Interface edits in a nanobody against a bacterial MazF toxin

Target, the bacterial transcriptional modulator of MazE/toxin MazF: MNPKLGEVWLADLGIAAKTRPIVIVSRDDPDPPRALVIYVPLTTQNRGSLYEVALPRLQFLERDSTANVQGIASIPTVRIERKLGKLPEEVMLEIKQAIKFALDLQDGAE

Starting nanobody, numbered sequentially along the chain: QWQLVESGGGLVQAGGSLRLSCTASGFTSPNYIMAWYRQTAGNEREWVAFINIYGYPTYAKSVKGRFTISRDNAKNTVYLQMNSLKPEDTAVYYCATKDIREPGGEYFKYWGQGTPVTVSS

Predicted structure:
């Protein structure tokens, strides 16, 4: 299993937790050094912050959702269970900009 | 009474430049993303560039290095400076906006009427 950048998956984020939708934000790598991916969780709650990206209506999600970039983390690949779909390119570009903001990564190049 | 108005389109020779403007009315907050799309006859709209609320730009590969998006929040205006224009850039250019707090629906909810750009060879 090799989850790819921009894909939305259900993942087991805890010991007794239910599976939750996440978006993969780590680069595509066919031979990663560890069996980990980097993800941003999806939530139905939007607080209007710059750490959040409101998603468009997606047919593979039951409720309208927001990517919570503040929750960026890594997870073992074995905890990633079922692919739901893939985000549109423009949505992923907004998520990448929100990650830059959250991690204080300013880029002088355009 | 909320609307987007594009301007600055026209006819230009290849290698030339144009500057497009998009003014939003009815927005009182800078909590929106502005974007440029373009469309040729018979094809779907193609995104060109967008700029987040902090002014961080992102560009499509086909225009990176030639186009520059910028925003003036005091005027609720977004600009697209198009340099080194090619005949392939001929299209109707649309601006669009999204409130960062509104999930669901279309990704960009509000669109302008479009401004045509023709690049002759």

All structures and binding outcomes here were predicted by a computer model, not measured.

1. T58S/E106G scored below the starting design, which remained the parent. In CDR2, T58 had packed against target L93 and hydrogen-bonded to target Q97, while E106 in CDR3 only grazed target P56. Serine lacks threonine's methyl group and glycine loosens a loop, so either edit could have hurt. The variant could not be placed reliably on the target.

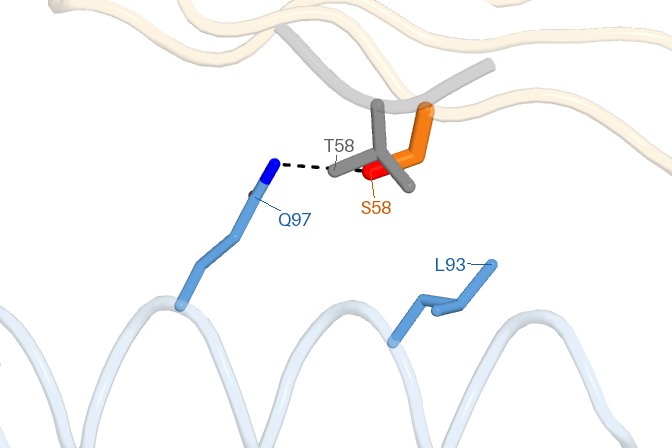
T58S beside target L93 and Q97, with the old side chain gray, the new one orange and target residues blue. In every panel, a dashed line is a polar contact in that particular model; the text follows the consensus of the predictions, so the two can differ.

2. With G105L, computed binding went down. G105 in CDR3 had made a main-chain hydrogen bond with the backbone of target R57. The variant had no dependable pose, but glycine allows backbone angles and close approaches that leucine does not, and this pairing may have needed them.

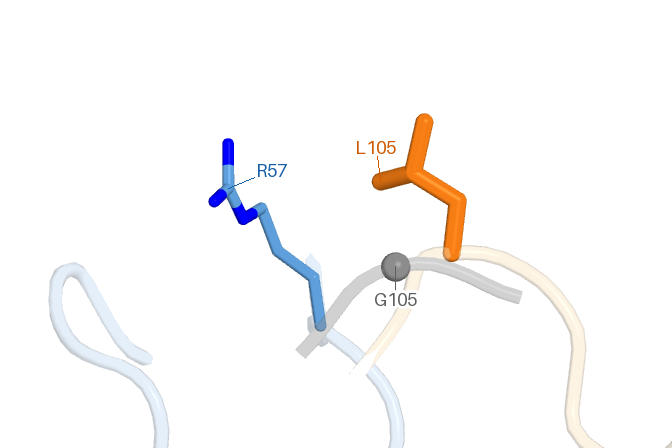
G105L beside target R57.

3. The modelled interface deteriorated with F50L/Y54F. In CDR2, F50 had rested on target helix residues L93, E94 and Q97, and Y54 on target L50 and F101. One edit removed a broad aromatic face and the other a hydroxyl. With the variant's placement uncertain, neither could be singled out.

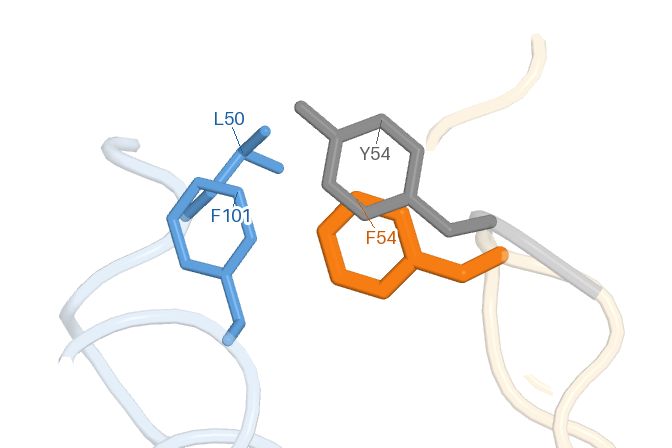
Y54F with target L50 and F101.

4. P57H scored above the parent and replaced it. The pose shifted, and the backbone hydrogen bond from this CDR2 position moved from target Q97 to target K100. Binder N31, F50 and Y56 gained packing on target L50, E90 and K100, respectively. Binder I33 lost its packing on target E94, and target Q97 lost packing from binder F50 and a hydrogen bond from binder T58. Removing proline's ring may have let CDR2 settle differently, so the benefit need not have come from histidine itself.

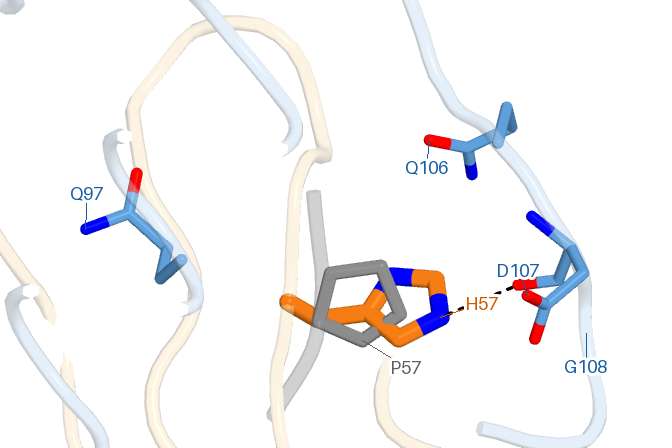
P57H with target Q97, Q106, D107 and G108, the old binder laid onto the new pose.

5. F50R/T58Y sent computed binding down. Binder F50 had covered target E90, L93 and E94, while binder T58 lay against target K96, Q97 and K100 and hydrogen-bonded to the backbone of L93. Arginine might seem suited to the nearby glutamates, but no trustworthy pose emerged. Burying a charge, or crowding the helix with tyrosine, could have been the problem.

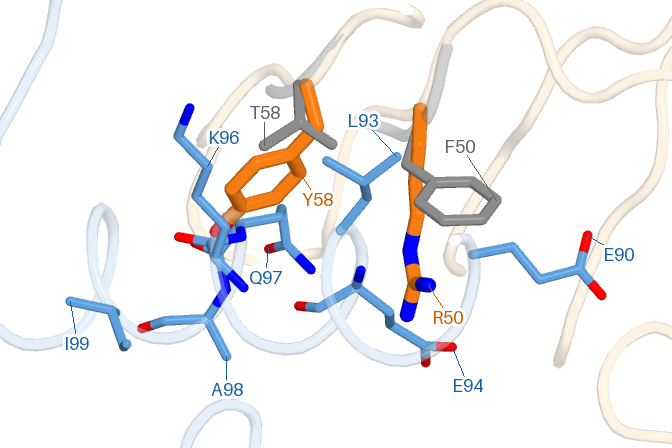
F50R/T58Y near target E90, L93, E94, K96 and Q97, the variant laid onto the parent's pose.

6. H57E scored below the parent. Binder H57 had bonded to target K100 through its backbone, which glutamate could in principle also do, yet the variant's position was unresolved. The contacts did not explain this, though simply lacking proline was evidently not enough.

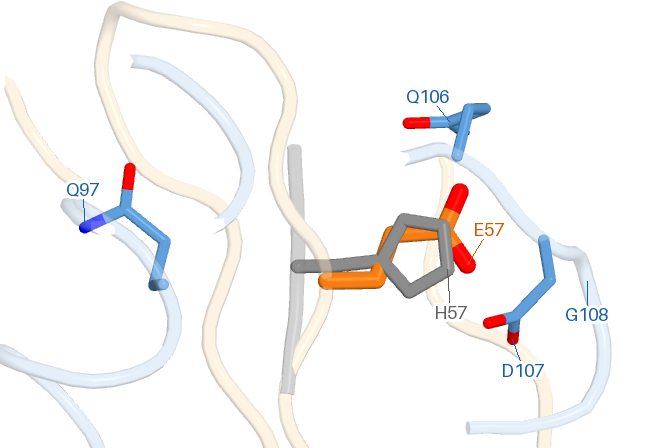
H57E near target Q97, Q106, D107 and G108, the variant laid onto the parent's pose.

7. With Y54L/I100N the modelled interface improved, and both edits were carried forward. Binder L54 kept tyrosine's packing on target L50 and F101, suggesting that this hydrophobic patch did not require a ring. In CDR3, I100 had lain on target G48, S49 and L50, whereas N100 made a backbone hydrogen bond to target N46. A polar residue plausibly suited that largely polar loop, although the edits were not tested separately. Binder F50, N52 and Y56 lost packing on target E90, Q97 and L105, respectively.

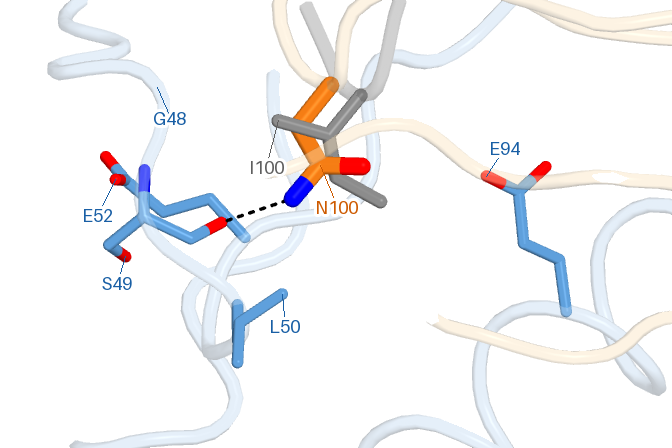
I100N among target G48, S49, L50, E52 and E94.

8. Computed binding fell sharply with N52V/Y107M. In CDR2, valine replaced N52's hydrogen bond to target Q97 with packing alone. In CDR3, Y107 had leaned on target P56, while methionine lay against target E90 and V91. Binder F50 traded target E94 for E90, and binder G104 gained a backbone bond to target R57. The new contacts apparently could not make up for losing the amide, the aromatic ring or both.

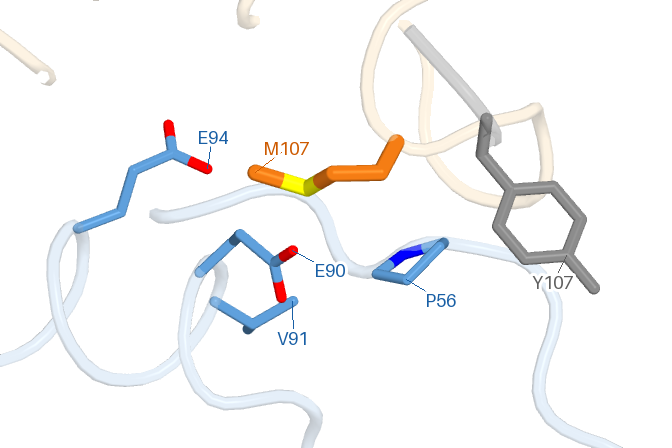
Y107M with target P56, E90, V91 and E94, the old binder laid onto the new pose.

9. I53Y scored below the parent. I53 in CDR2 had only brushed target L50, and tyrosine found no lasting contact at all. Binder N52 gained packing on target Q97 and binder R101 bonded to the backbone of target R47, so the contacts gave no clear cause. The larger ring may simply have fitted this edge poorly.

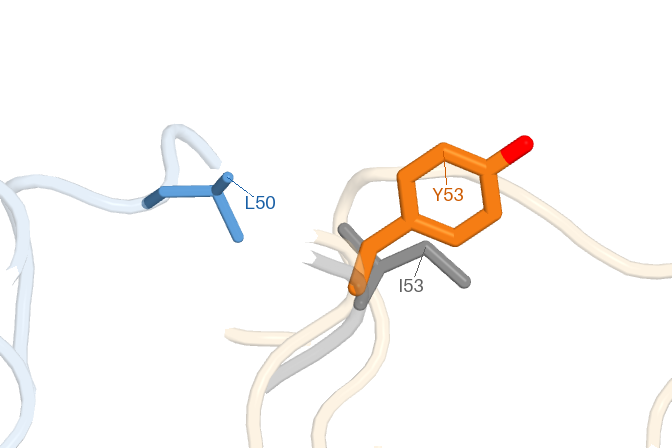
I53Y near target L50.

10. The modelled interface deteriorated with Y59K/N100L. Binder position 59 had no stable target contact before or after, and binder L100 kept the backbone bond to target N46. Binder Y107 even gained a bond to the backbone of target E90. These contacts left the decline unexplained.

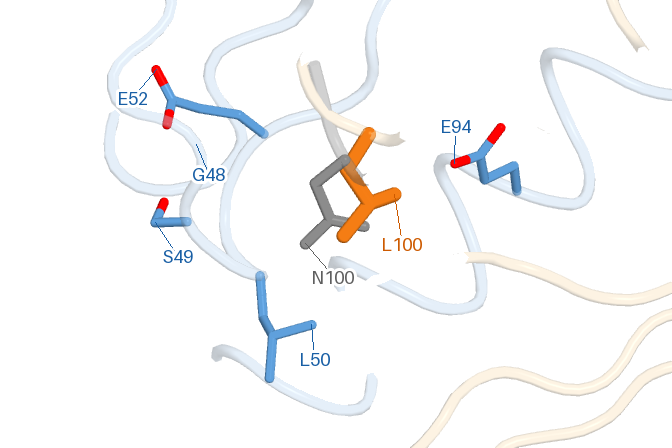
N100L among target G48, S49, L50, E52 and E94.

11. For N100R/R101S, computed binding went down. Binder R100 retained the bond to target N46, added bonds to the backbones of target G48 and S49, and packed against target L50. Next door, binder R101 had rested on target G48, whereas serine only skimmed the surface. Losing that packing, or the cost of ordering a flexible arginine, may have outweighed the added bonds.

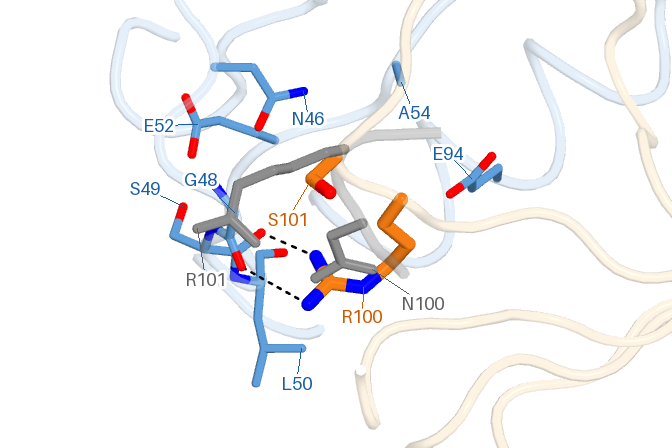
N100R/R101S with target N46, G48, S49, L50 and A54.

12. T58S, this time alone, scored below the parent. Threonine had packed on target L93 and Q97, while serine offered only a hydrogen bond to Q97. Binder R101 also gained a bond to the backbone of target R47. This single edit suggested that nonpolar contact with the helix mattered at binder position 58.

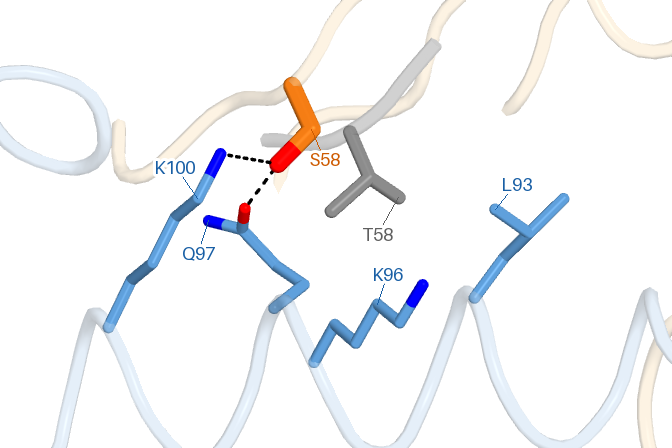
T58S beside target L93, K96, Q97 and K100.

13. Computed binding went up with Y56M/T58E, which became the parent. Binder M56 kept tyrosine's contacts with target K100 and F101 and also reached Q97. Binder E58 preserved the packing on target L93 and Q97 and added a hydrogen bond to Q97, while N31 in CDR1 gained packing on target S49. Flexible methionine may have followed the helix more closely, and glutamate combined a carbon stem with a polar tip. Either or both could have supplied the gain.

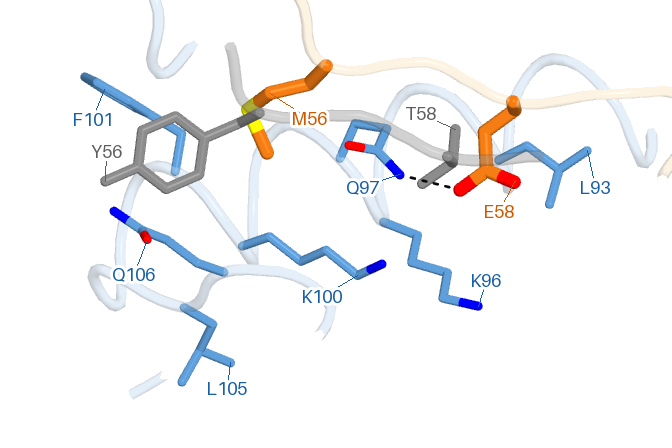
Y56M/T58E with target L93, Q97, K100 and F101.

14. With P30R, the modelled interface deteriorated. P30 in CDR1 had scarcely reached target G48 and L50, and arginine held no persistent contact. Neighbouring N31 lost its packing on target S49 and its bond to the backbone of target E52, and binder M56 lost target K100. Gains elsewhere, including a salt bridge from binder E58 to target K100, did not compensate. Proline may have helped by holding N31 in position.

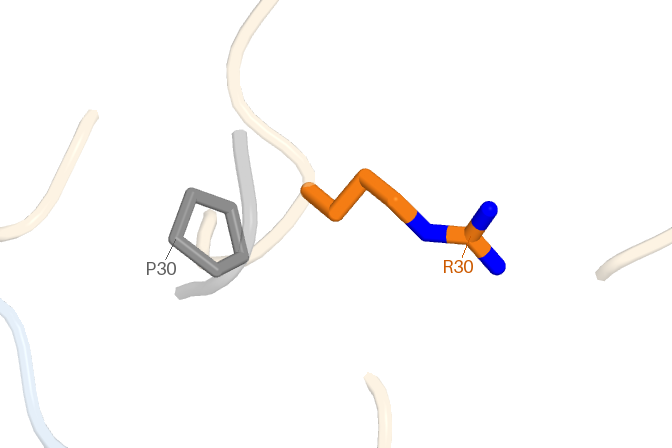
P30R, the old binder laid onto the new pose, with no target residue close enough to draw.

15. I33Y scored below the parent. Both side chains at this CDR1 position packed on target E94, but binder N100 lost its hydrogen bond to E94 and bonded to the backbone of target E52 instead. Binder N31 lost its own bond to E52 and its packing on target S49. The bulkier ring may have disturbed this polar network.

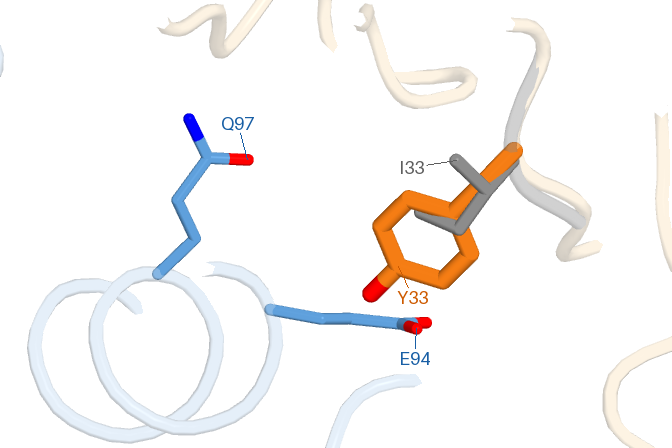
I33Y beside target E94 and Q97.

16. L54E/K98R drove computed binding far down. Binder E54 still touched target L50 but lost target F101. In CDR3, R98 kept lysine's salt bridge to target E94 and its bond to the backbone of target A54. A charge on the hydrophobic patch was the obvious suspect, but arginine could not be cleared, and the bonds from binder N31 to target E52 and binder N100 to target E94 also disappeared.

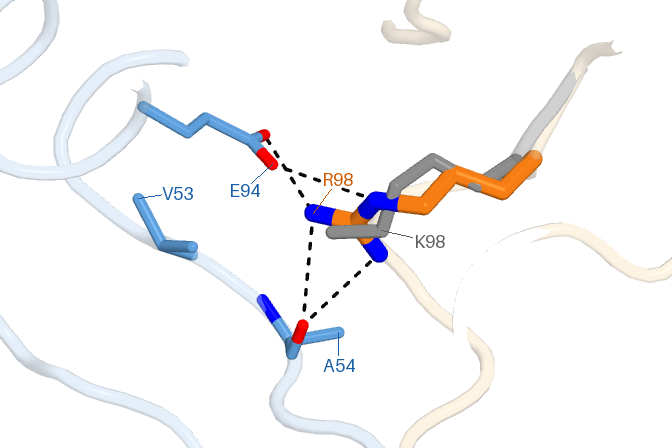
K98R with target V53, A54 and E94.

17. The modelled interface deteriorated greatly with E58S/Y107T. Binder Y107 had packed across target P56, E90 and V91 and hydrogen-bonded to target E94 and the E90 backbone; threonine maintained none of this. Binder S58 kept the bond to target Q97 but lost its packing. The pose shifted, and binder N31 came away from target S49 and L50. Both shorter side chains probably contributed, in unknown shares.

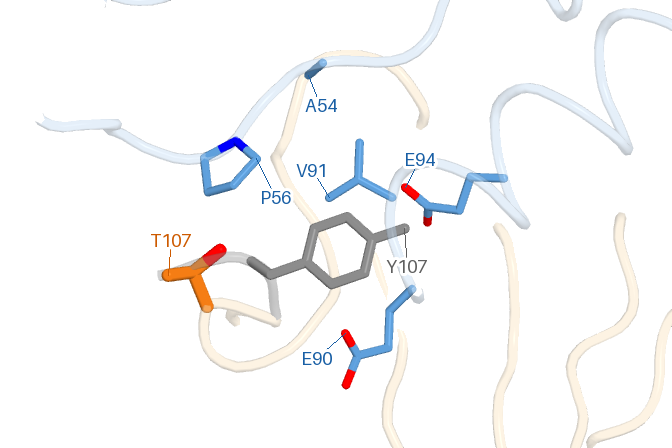
Y107T with target A54, P56, E90, V91 and E94.

18. L54P/G104R scored far below the parent. Binder P54 still met target L50 and F101. Binder R104 formed a salt bridge with target D64, but glycine's main-chain bond to target L55 was gone, as were binder N31's packing on target S49 and bond to target E52. The backbone pairing may have been worth more than the charge pair, though proline could also have strained CDR2.

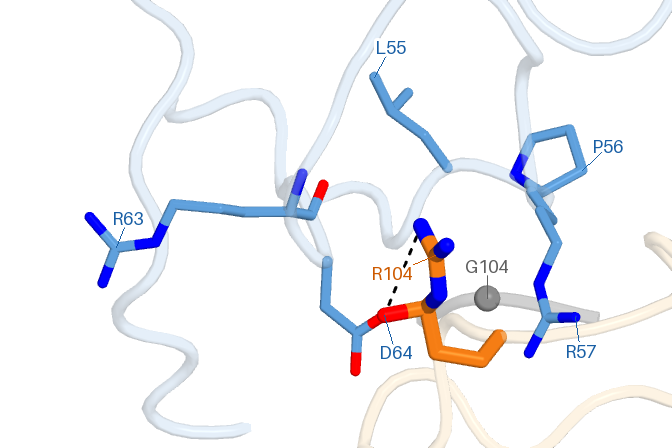
G104R with target L55, P56, R57, R63 and D64.

The best design was variant 13, which carried Y54L/Y56M/P57H/T58E/I100N. It scored far above the start, and its interface was predicted with confidence.

Final sequence: QWQLVESGGGLVQAGGSLRLSCTASGFTSPNYIMAWYRQTAGNEREWVAFINILGMHEYAKSVKGRFTISRDNAKNTVYLQMNSLKPEDTAVYYCATKDNREPGGEYFKYWGQGTPVTVSS

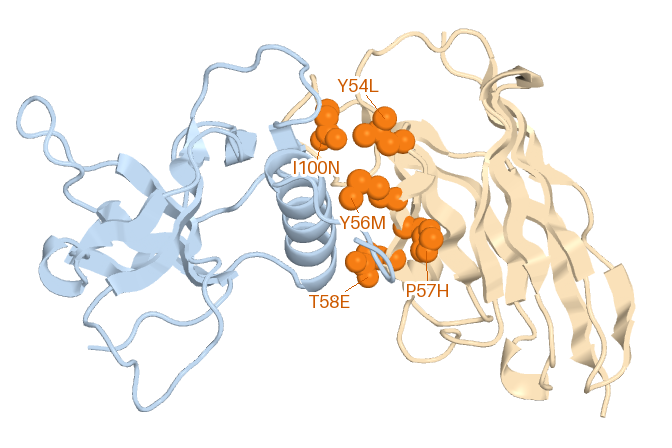
The final complex, target pale blue and binder pale orange, with side chains that differ from the start as orange spheres.

Along the target's helix, the predictions favored hydrophobic cover with a few polar anchors. Binder W47 and F50 covered target L93, and binder I33 sat on target E94. Leucine at binder position 54 spanned target L50 and F101, and flexible M56 lay along target Q97, K100 and F101. Binder position 58 suited a side chain that could both pack and hydrogen-bond to target Q97, and histidine did better than proline or glutamate at 57.

Around the target's loops, they favored backbone recognition. Binder glycines 104 and 105 paired with target L55 and R57, and binder N31 bonded to the backbones of target S49 and E52. Binder K98 and N100 each linked the backbone of target A54 to target E94, which also hydrogen-bonded to the binder's aromatic Y107.

Single edits argued against leucine at binder position 105, tyrosine at 33 or 53, serine at 58 and arginine in place of P30. Paired edits warned, less specifically, against replacing binder F50, N52, G104 or Y107, or putting a charge or proline at 54. Added hydrogen bonds and salt bridges often failed to raise predicted binding when existing packing or backbone pairing was lost.